# Antibody Fv design against a Betaproteobacteria RNA-binding protein

The target is an RNA-binding protein from a Betaproteobacteria bacterium, possibly a single domain of it: MKLWIGNIAPGTSDDEIKELLKKYSAQLECSTIEHVEGDGSRPAAMIEFSKGSTSALENLRLRLNGMYWKGRALVCSTMRF

The starting Fv (H: heavy, L: light, each numbered sequentially; target residues take no prefix): VH: QVQLVQSGAEVKKPGSSVKVSCKASGGSLSNSTISWVRQAPGQGLEWMGWIIPKFEFPNYAQKFQGRVIITADESSNTAYMELNSLKSEDTAVYYCAKFFLVKVKRGGRPIYELRDIWGQGTMVTVSS VL: DIVLTQTPLSLPVSLGDQASISCRSSQSLLDSDGNTYLHWYLQKPGQSPKLLIYKVSNRVSGVPDRFSGSGSGTDFTLKISRVEAEDLGVYFCSQTDPNDRWTFGAGTKLELK

Folding the sequences together gives this model.
Amino acid sequence: MKLWIGNIAPGTSDDEIKELLKKYSAQLECSTIEHVEGDGSRPAAMIEFSKGSTSALENLRLRLNGMYWKGRALVCSTMRF
Amino acid sequence: QVQLVQSGAEVKKPGSSVKVSCKASGGSLSNSTISWVRQAPGQGLEWMGWIIPKFEFPNYAQKFQGRVIITADESSNTAYMELNSLKSEDTAVYYCAKFFLVKVKRGGRPIYELRDIWGQGTMVTVSS
Amino acid sequence: DIVLTQTPLSLPVSLGDQASISCRSSQSLLDSDGNTYLHWYLQKPGQSPKLLIYKVSNRVSGVPDRFSGSGSGTDFTLKISRVEAEDLGVYFCSQTDPNDRWTFGAGTKLELK
């Protein structure tokens, strides 16, 4: 199961992302975080989860998408979008 | 150092499909978005979508949703764009492209500068 | 969807002229991070497009300083202070949204009179 989080502030650490994920989902376990730098101004992360359901993932996407975090609004999508 | 090399020109009949390849050398595609852009003869540029090859995670332009399939094979460092149900209006040059950051020294300080790289383009001609 | 409108579509010049190309967006390109993601590309004859300017006014390394970009919100301009032969080709404005989706203007052909 994978979650794309875009428009992340440059220089955001794995630990900051993990803290965000834990805050908004108790049912999902993050296994990997991979950074995608793009043009460097709006990096993204691909999050892979080792445990959880597709409904839990969609709920997390809905909670994070558009949420203001570290100075900008996040954009989130899953594989099927 | 990174280069994008695309497959050769193709002539197709209406109703068929085409699959264009984009192979990277001098660097890995795996953790970056690779975009596909087309250009009809004498016309402008039209973004079709991107993929992140490591995750095989595509994002499509609405106009092409349902007709385009963008895939990647990380082991061969190659991305693919497949366009189905071809029409004469799909006659175009198809490009793959990406942004990347280059580390540059300035007065002993490292800074990052934005660069782009495009494949050479693949002409796809749809005619009966 | 965002629409980018370029004017003029064709710009005949003599070498040494100033040139000015306009790009107007159907909606503001100001993003929630405070940046404006409006870019300019040049496509020389027989070549792939190449990024010249990103985020309104930042020149890519190696782009001569005779190229300058300006604007905000919905209205943007690319200027060339003294056109040289190597500057001929088609100029595209472009935007990237927070999902890294792209839109292009129709292009402006800079050509000799």
């Amino acid at each position: 199961m994978k979650l794309w989080i875009g428009n992340i502030a440059p220089g955001t650490s794995d630990d900051e992302i993990k803290e965000l994920l834990k805050k908004y989902s108790a049912q999902l376990e993050c296994s990997t975080i991979e950074h995608v730098e793009g043009d460097g101004s709006r990096p993204a992360a691909m999050i892979e989860f080792s445990k959880g359901s597709t409904s839990a993932l969609e709920n997390l996407r809905l909670r994070l998408n558009g949420m203001y975090w570290k100075g900008r609004a996040l954009v989130c999508s899953t594989m099927r979008f | 150092q990174v280069q994008l090399v695309q497959s050769g020109a193709e002539v197709k009949k209406p109703g068929s499909s085409v699959k264009v390849s984009c192979k990277a050398s001098g660097g890995s595609l795996s953790n970056s978005t690779i975009s596909w852009v087309r250009q009809a003869p004498g016309q402008g540029l039209e973004w079709m979508g991107w993929i992140i090859p490591k995750f095989e995670f595509p994002n499509y332009a609405q106009k092409f949703q349902g007709r385009v399939i963008i895939t990647a094979d990380e082991s061969s460092n190659t991305a693919y764009m497949e366009l189905n149900s071809l029409k004469s209006e799909d006659t175009a040059v198809y490009y793959c492209a990406k942004f990347f950051l280059v580390k540059v020294k300035r007065g002993g300080r490292p800074i990052y500068e934005l660069r782009d790289i495009w494949g050479q383009g693949t002409m796809v001609t749809v005619s009966s | 969807d965002i629409v980018l409108t370029q004017t003029p579509l064709s710009l005949p010049v003599s070498l040494g002229d100033q040139a000015s190309i306009s790009c107007r967006s159907s909606q503001s390109l100001l993003d929630s991070d405070g940046n404006t993601y409006l870019h300019w590309y040049l496509q020389k004859p027989g070549q792939s497009p190449k990024l010249l300017i990103y985020k309104v006014s930042n020149r890519v390394s190696g782009v001569p300083d005779r190229f300058s970009g300006s604007g905000s919100g919905t209205d943007f301009t690319l200027k060339i202070s003294r056109v040289e032969a190597e500057d001929l080709g088609v100029y595209f404005c472009s935007q990237t949204d927070p999902n890294d989706r792209w839109t292009f203007g129709a292009g402006t052909k800079l050509e000799l009179k």

The structures and binding effects below, however plausible, are computed and have not been measured.

## Trial 1

The replacements are H:T33R + L:D33K + L:Y37W. In the starting design, H:T33 has no stable target contact, L:D33 forms a salt bridge with R72, and L:Y37 rests against S41 and R42.

The variant is a much poorer predicted binder, with no reliable pose. A lysine facing R72 could turn attraction into repulsion, but the other replacements add bulk and may share the blame.

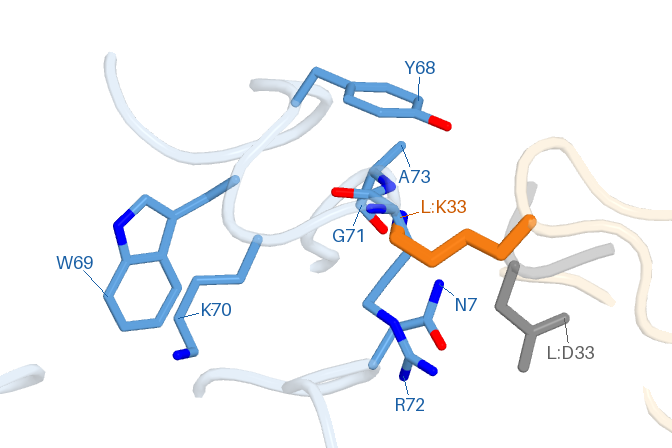
L:D33K near target N7, Y68 and R72, overlaid on the earlier pose, with the old side chain gray, the new one orange and the target blue. Throughout, dashed lines are the polar contacts of just the one model drawn; only those that persist from model to model count as bonds in the text.

## Trial 2

Next is H:I52L + H:F57L + L:T96Q. H:I52 touches W4 and V36, H:F57 lies across W4, M46 and S77 through M79, and L:T96 hydrogen-bonds to R42, partly through its backbone.

This comes out far behind in the prediction, and no convincing complex forms. Both the hydrophobic patch around W4 and the polar site at R42 may be disturbed, so the cause is unresolved.

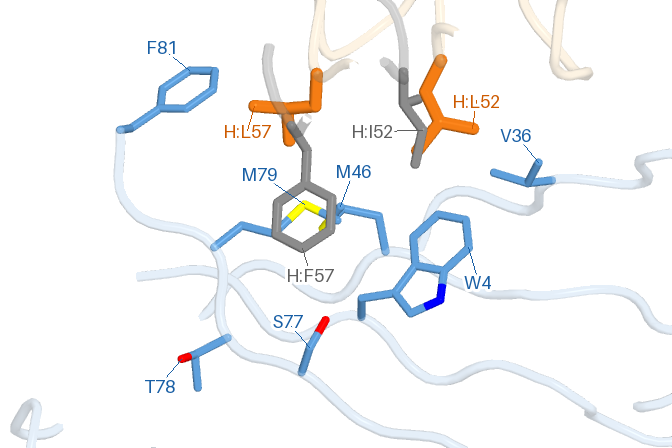
H:F57L and H:I52L beside target W4, V36, M46 and M79.

## Trial 3

H:F57L returns in H:N31D + H:E56D + H:F57L. H:N31 only grazes E34, H35 and V36, and H:E56 brushes M79, while H:F57 covers the patch around W4 and M46.

The combination is expected to hurt badly. Neither aspartate holds a contact, and H:L57 touches W4 and F81 but leaves M46 and S77 through M79. L:D100 gains a salt bridge to R42, while L:K55 loses its hydrogen bond to S41. Reduced hydrophobic coverage is a likely cost, and H:D31 may also be repelled by E34.

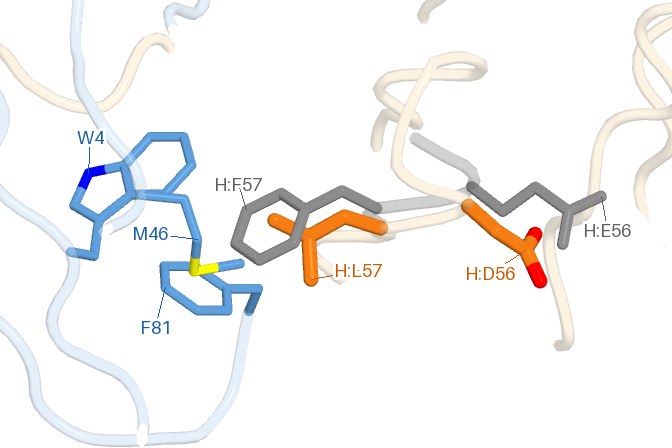
H:F57L and H:E56D with target W4, M46 and F81, the old binder overlaid on the new pose.

## Trial 4

H:F57L is now tested alone, removing the ring that spans W4, M46 and S77 through M79.

It is a poorer predicted binder than the starting design. The pose shifts, leaving the leucine on W4 and R80. New packing appears at V36, D39 and G40, but the L:K55 bond to S41 and the L:N99 contact with V75 disappear. Leucine probably cannot cover this surface as a flat ring does. The milder loss than in trial 3 suggests that one or both aspartates added a penalty there.

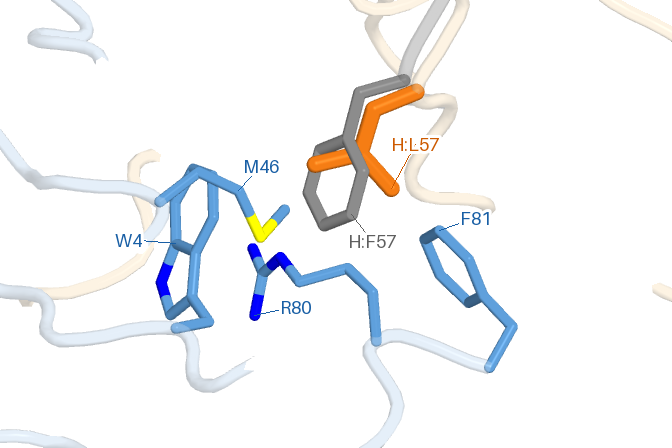
H:F57L with target W4, M46, R80 and F81, the old binder overlaid on the new pose.

## Trial 5

This trial makes H:F55I + L:D31N + L:D97N. H:F55 sits against E34 and M46, L:D31 forms a salt bridge with R42, and the L:D97 backbone hydrogen-bonds to the same arginine.

The prediction puts it behind the starting design. H:I55 and L:N97 keep their predecessors' contacts, but L:N31 trades the salt bridge for a hydrogen bond to N7, and L:K55 lets go of S41. Removing negative charge around R42 is a plausible cause, though it is not tested separately.

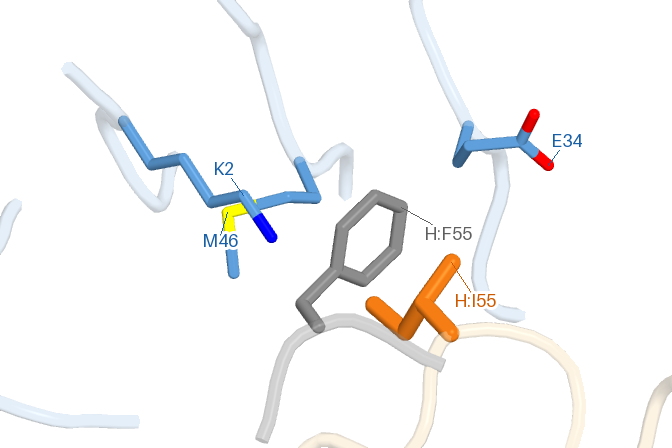
H:F55I beside target K2, E34 and M46.

## Trial 6

H:N31K changes the asparagine that lightly touches E34, H35 and V36.

The result is a better predicted binder and becomes the current lead. The lysine forms a salt bridge with E34 and a hydrogen bond to the H35 backbone, while H:F55 picks up V36. A long, positive side chain seems well suited to reaching this acidic strand residue, which also fits the suspicion about aspartate in trial 3.

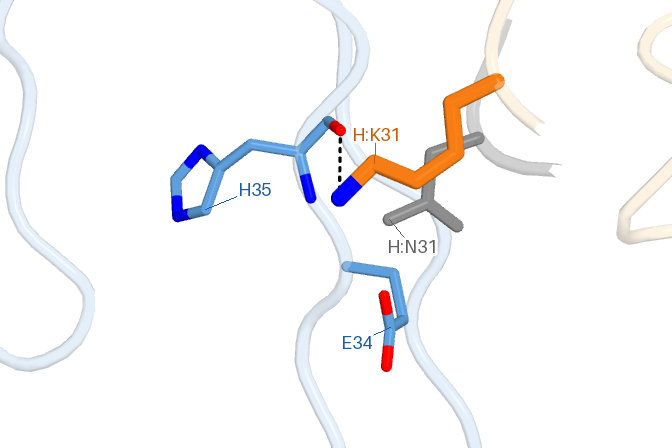
H:N31K beside target E34 and H35.

## Trial 7

The current lead receives H:R109T + L:N99S. H:R109 has no persistent target contact, and L:N99 leans on V75.

The pair is expected to help, and both replacements are carried forward. H:T109 still makes no lasting contact, while L:S99 touches W4. H:I52 gains M46, and H:F55 and H:F57 engage K2, although H:K31 loses its bond to H35 and H:F55 leaves V36. The smaller serine may let the Fv settle differently against the strands, but an indirect effect of H:R109T cannot be excluded.

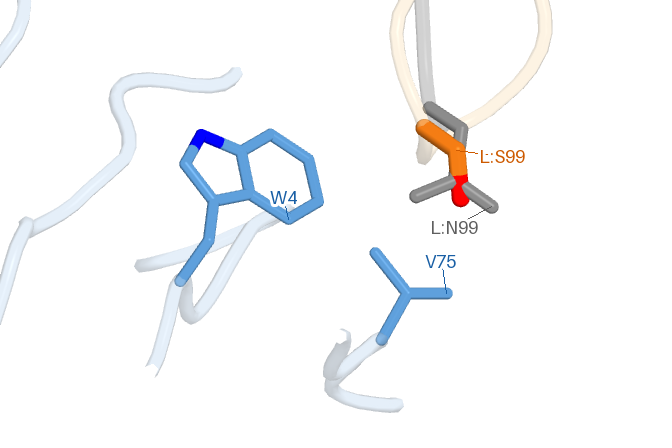
L:N99S with target W4 and V75.

## Trial 8

Here the replacements are H:K31S + L:S32G + L:D100N. H:K31 pairs with E34, and L:D100 has no stable contact. L:S32 hydrogen-bonds to N7 and the A73 backbone while nestling against R72 and A73.

In the prediction, this falls far behind the current lead. H:S31 merely skims E34 through E37, and L:G32 hardly reaches Y68. L:N100 now touches W4, G38 and D39, but H:L101 and H:L114 come off D39. Losing the salt bridge and the serine's hydrogen bonds probably outweighs the new packing.

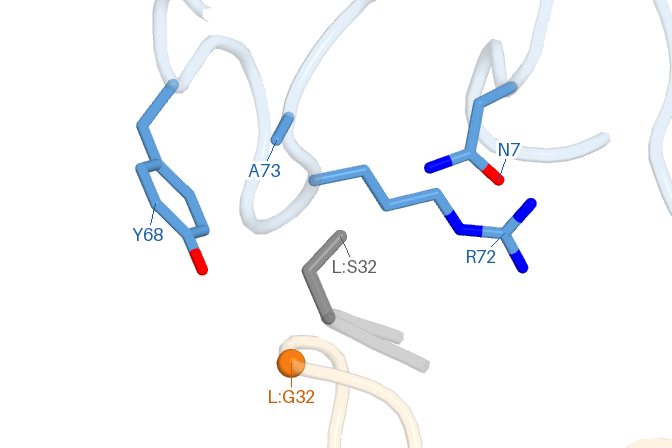
L:S32G with target N7, Y68, R72 and A73.

## Trial 9

L:S32D alone puts a carboxylate in place of the hydroxyl at the N7, R72 and A73 site.

It is expected to hurt greatly, and no dependable pose emerges. Nearby R72 might seem to invite an acid, but aspartate cannot donate a side-chain hydrogen bond as serine can. The site probably needs a neutral donor and may have little room for a charged group.

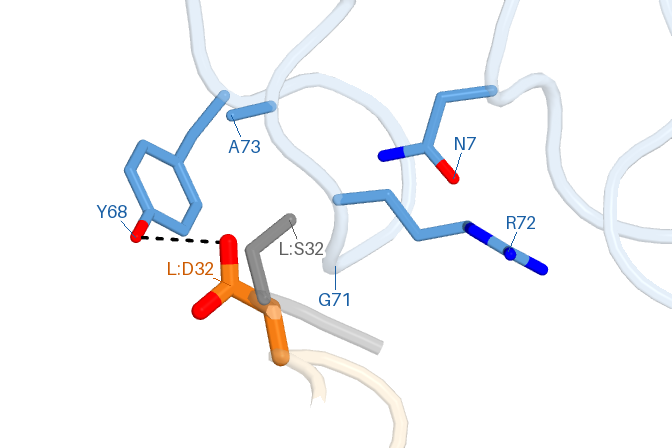
L:S32D beside target N7, Y68, R72 and A73.

## Trial 10

H:F57W + L:Y37F alters two aromatics. In the current lead, H:F57 contacts K2, W4, M46, T78 and M79, and L:Y37 lies against S41 and R42.

This is a far poorer predicted binder, without a trustworthy pose. The larger indole may fit badly, the tyrosine hydroxyl may matter, or both.

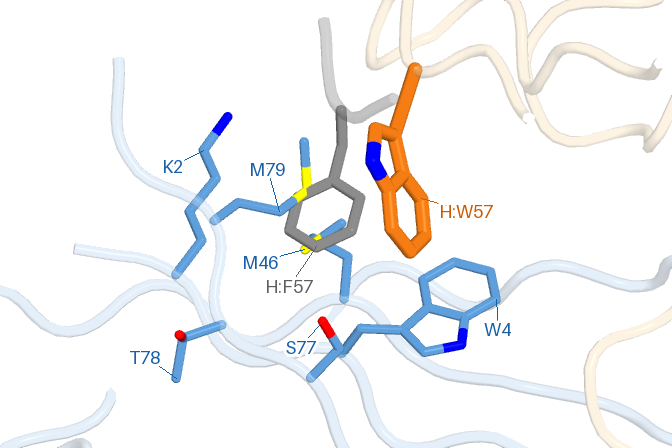
H:F57W among target K2, W4, M46, T78 and M79.

## Trial 11

L:P98N replaces the proline that rests on N7 and V75.

The variant comes out far behind in the prediction. Asparagine still touches both residues, so local contacts do not explain the loss. Elsewhere, H:I52 leaves M46, H:F57 leaves K2 and L:S99 leaves W4. Proline's restricted backbone may hold CDR-L3 in a shape that seats the wider interface.

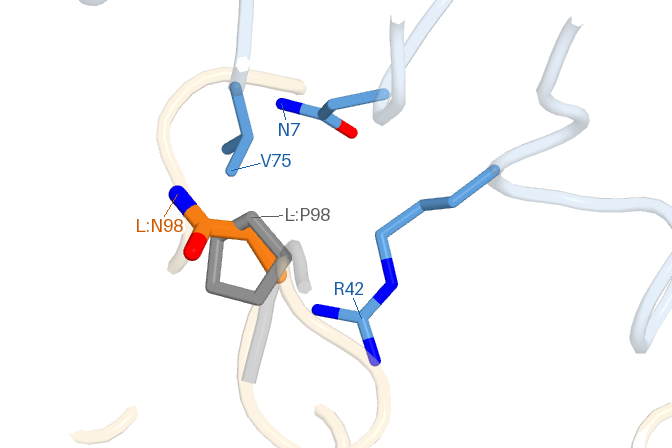
L:P98N with target N7, R42 and V75.

## Trial 12

L:T96E changes the threonine whose side chain and backbone hydrogen-bond to R42.

Predicted binding is much poorer, and the complex has no well-defined pose. Although glutamate complements arginine in charge, it may be too long here. Glutamine, similar in length, was part of the large loss in trial 2, which is consistent with a need for a short side chain.

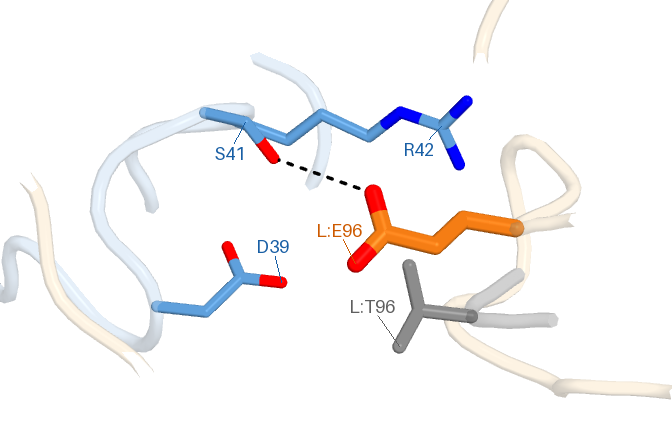
L:T96E beside target D39, S41 and R42.

## Trial 13

H:F57W is tried by itself, enlarging the ring that touches K2, W4, M46, T78 and M79.

It comes out behind the current lead in the prediction. Tryptophan keeps W4, M46 and M79 and adds S77, but gives up K2 and T78. L:D100 gains a salt bridge to R42, while the hydrogen bonds from H:F55 to K2 and L:S32 to N7 are lost. With leucine also unfavorable, phenylalanine seems the best match in size and shape. The steeper drop in trial 10 points to an added cost from L:Y37F.

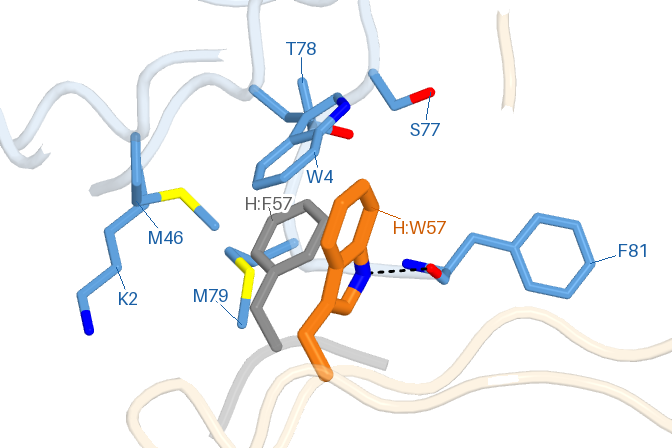
H:F57W with target K2, W4, M46, S77 and M79.

## Trial 14

H:F57W + L:Y37M pairs the same replacement at the W4 and M46 patch with a flexible side chain in place of the tyrosine on S41 and R42.

The pair is expected to hurt severely and yields no credible pose. Since H:F57W alone costs less, methionine appears to add to the damage, as phenylalanine did. Tyrosine's combination of ring and hydroxyl may suit this polar loop, though neither alternative is tested without H:F57W.

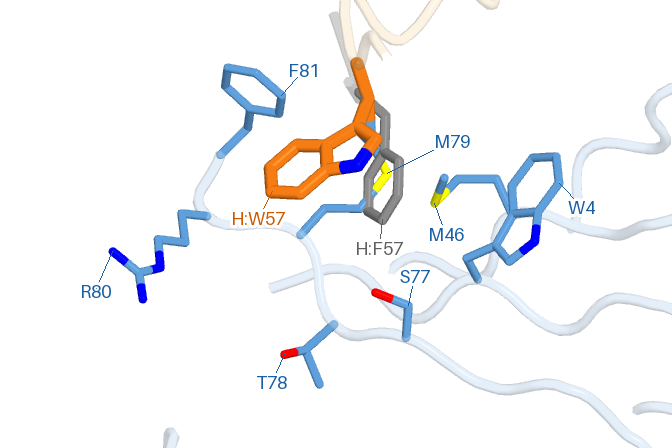
H:F57W near target W4, M46, M79 and F81.

## Trial 15

This trial makes H:L101V + L:S32T + L:N35G. H:L101 touches D39 and G40, L:N35 grazes S41, and L:S32 hydrogen-bonds to N7 and the A73 backbone beside R72.

The prediction puts it ahead, so all three replacements enter the current lead. L:T32 preserves the hydrogen bonds and adds packing on Y68, H:V101 touches E37 and D39, and L:G35 has no stable contact. Threonine plausibly helps by keeping the hydroxyl while adding a methyl group, but the gain belongs to the set.

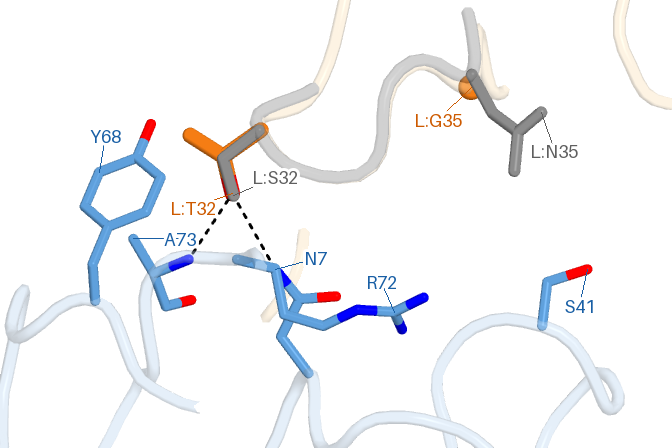
L:S32T and L:N35G with target N7, S41, Y68, R72 and A73.

## Trial 16

Next comes L:T32G + L:D33N + L:S99A. L:T32 engages N7, Y68, R72 and A73, L:D33 lies against R42 and R72, and L:S99 touches W4.

The outcome is a much poorer predicted binder. L:G32 holds no contact, L:N33 retains only R72, and L:A99 stays on W4. L:Y37 gains a hydrogen bond to S41, but heavy-chain packing on E37 and E48 is lost, as is the H:I52 contact with M46. The missing hydroxyl at L:32 is again a suspect, along with the charge removed beside the arginines.

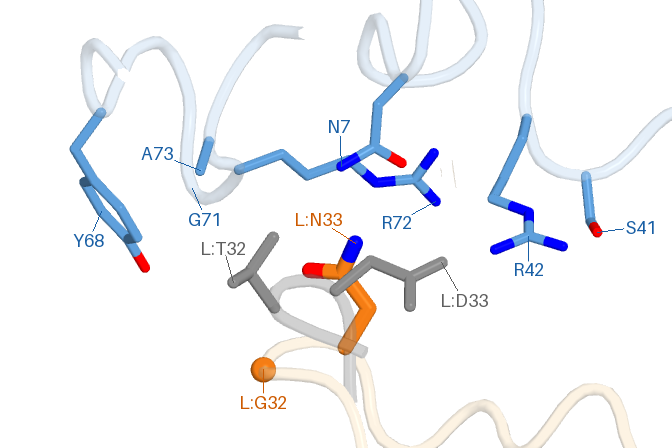
L:T32G and L:D33N with target N7, R42, Y68, R72 and A73.

## Trial 17

H:W50Y + H:F55K + H:E56R reworks CDR-H2. H:W50 rests on W4, and H:E56 brushes M79. H:F55 packs against E34, M46 and E48, and its backbone hydrogen-bonds to K2.

This lands far behind in the prediction, with no reliable pose. Despite the acids nearby, added positive charge may not make up for lost aromatic surface, and K2 could repel it. The individual effects remain unknown.

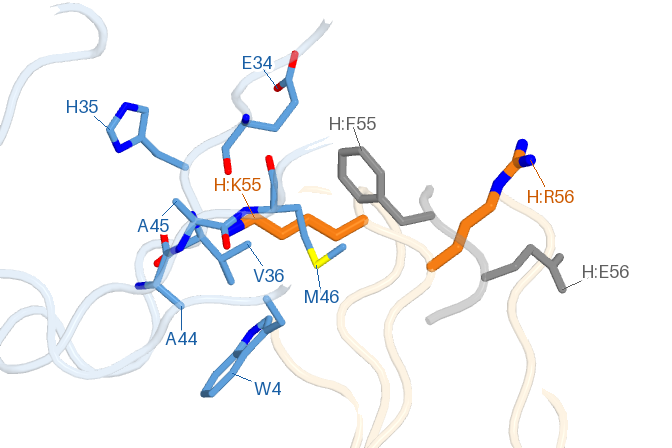
H:F55K and H:E56R near target W4, E34, V36 and M46, the variant overlaid on the earlier pose.

## The resulting design and what the target wants

The best design is the lead from trial 15, carrying H:N31K + H:L101V + H:R109T + L:S32T + L:N35G + L:N99S. It is a far better predicted binder than the start, with a confidently modelled interface.

Its sequence is: VH: QVQLVQSGAEVKKPGSSVKVSCKASGGSLSKSTISWVRQAPGQGLEWMGWIIPKFEFPNYAQKFQGRVIITADESSNTAYMELNSLKSEDTAVYYCAKFFVVKVKRGGTPIYELRDIWGQGTMVTVSS VL: DIVLTQTPLSLPVSLGDQASISCRSSQSLLDTDGGTYLHWYLQKPGQSPKLLIYKVSNRVSGVPDRFSGSGSGTDFTLKISRVEAEDLGVYFCSQTDPSDRWTFGAGTKLELK

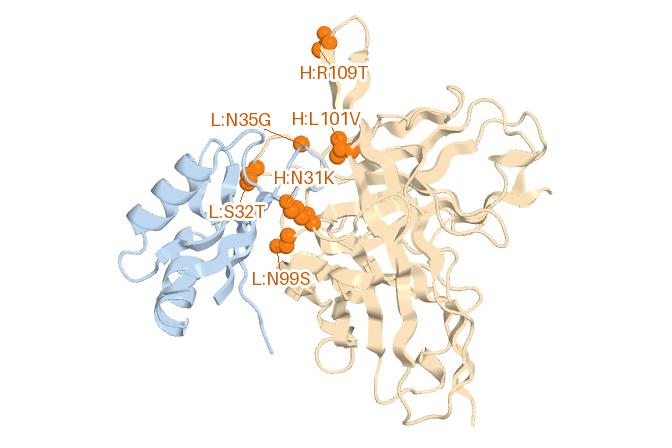
The whole final complex, with the target pale blue, the binder pale orange and side chains that differ from the start as orange spheres.

On the strands around W4 and M46, the predictions favor hydrophobic coverage from H:W50, H:I52, H:F55 and H:F57. The evidence is clearest at H:57, where phenylalanine beats both leucine and tryptophan. Beside this patch, E34 favors positive partners, with lysine at H:31 joining H:K54. H:V101 and H:L114 lie against the D39 loop.

On the light chain, the predictions favor a small hydroxyl side chain at L:32 for N7 and the A73 backbone, a short threonine at L:96 for R42, and proline at L:98 over N7 and V75. Evidence from combined replacements also supports keeping acids at L:31 and L:33 near R42 and R72, tyrosine at L:37, and serine at L:99 beside W4.

They argue against resizing H:F57, replacing L:P98 with asparagine, or adding an acid just because an arginine is close. Both L:S32D and L:T96E carry large predicted penalties, so an existing, well-fitted hydrogen bond appears to be worth more here than a possible new charge pair.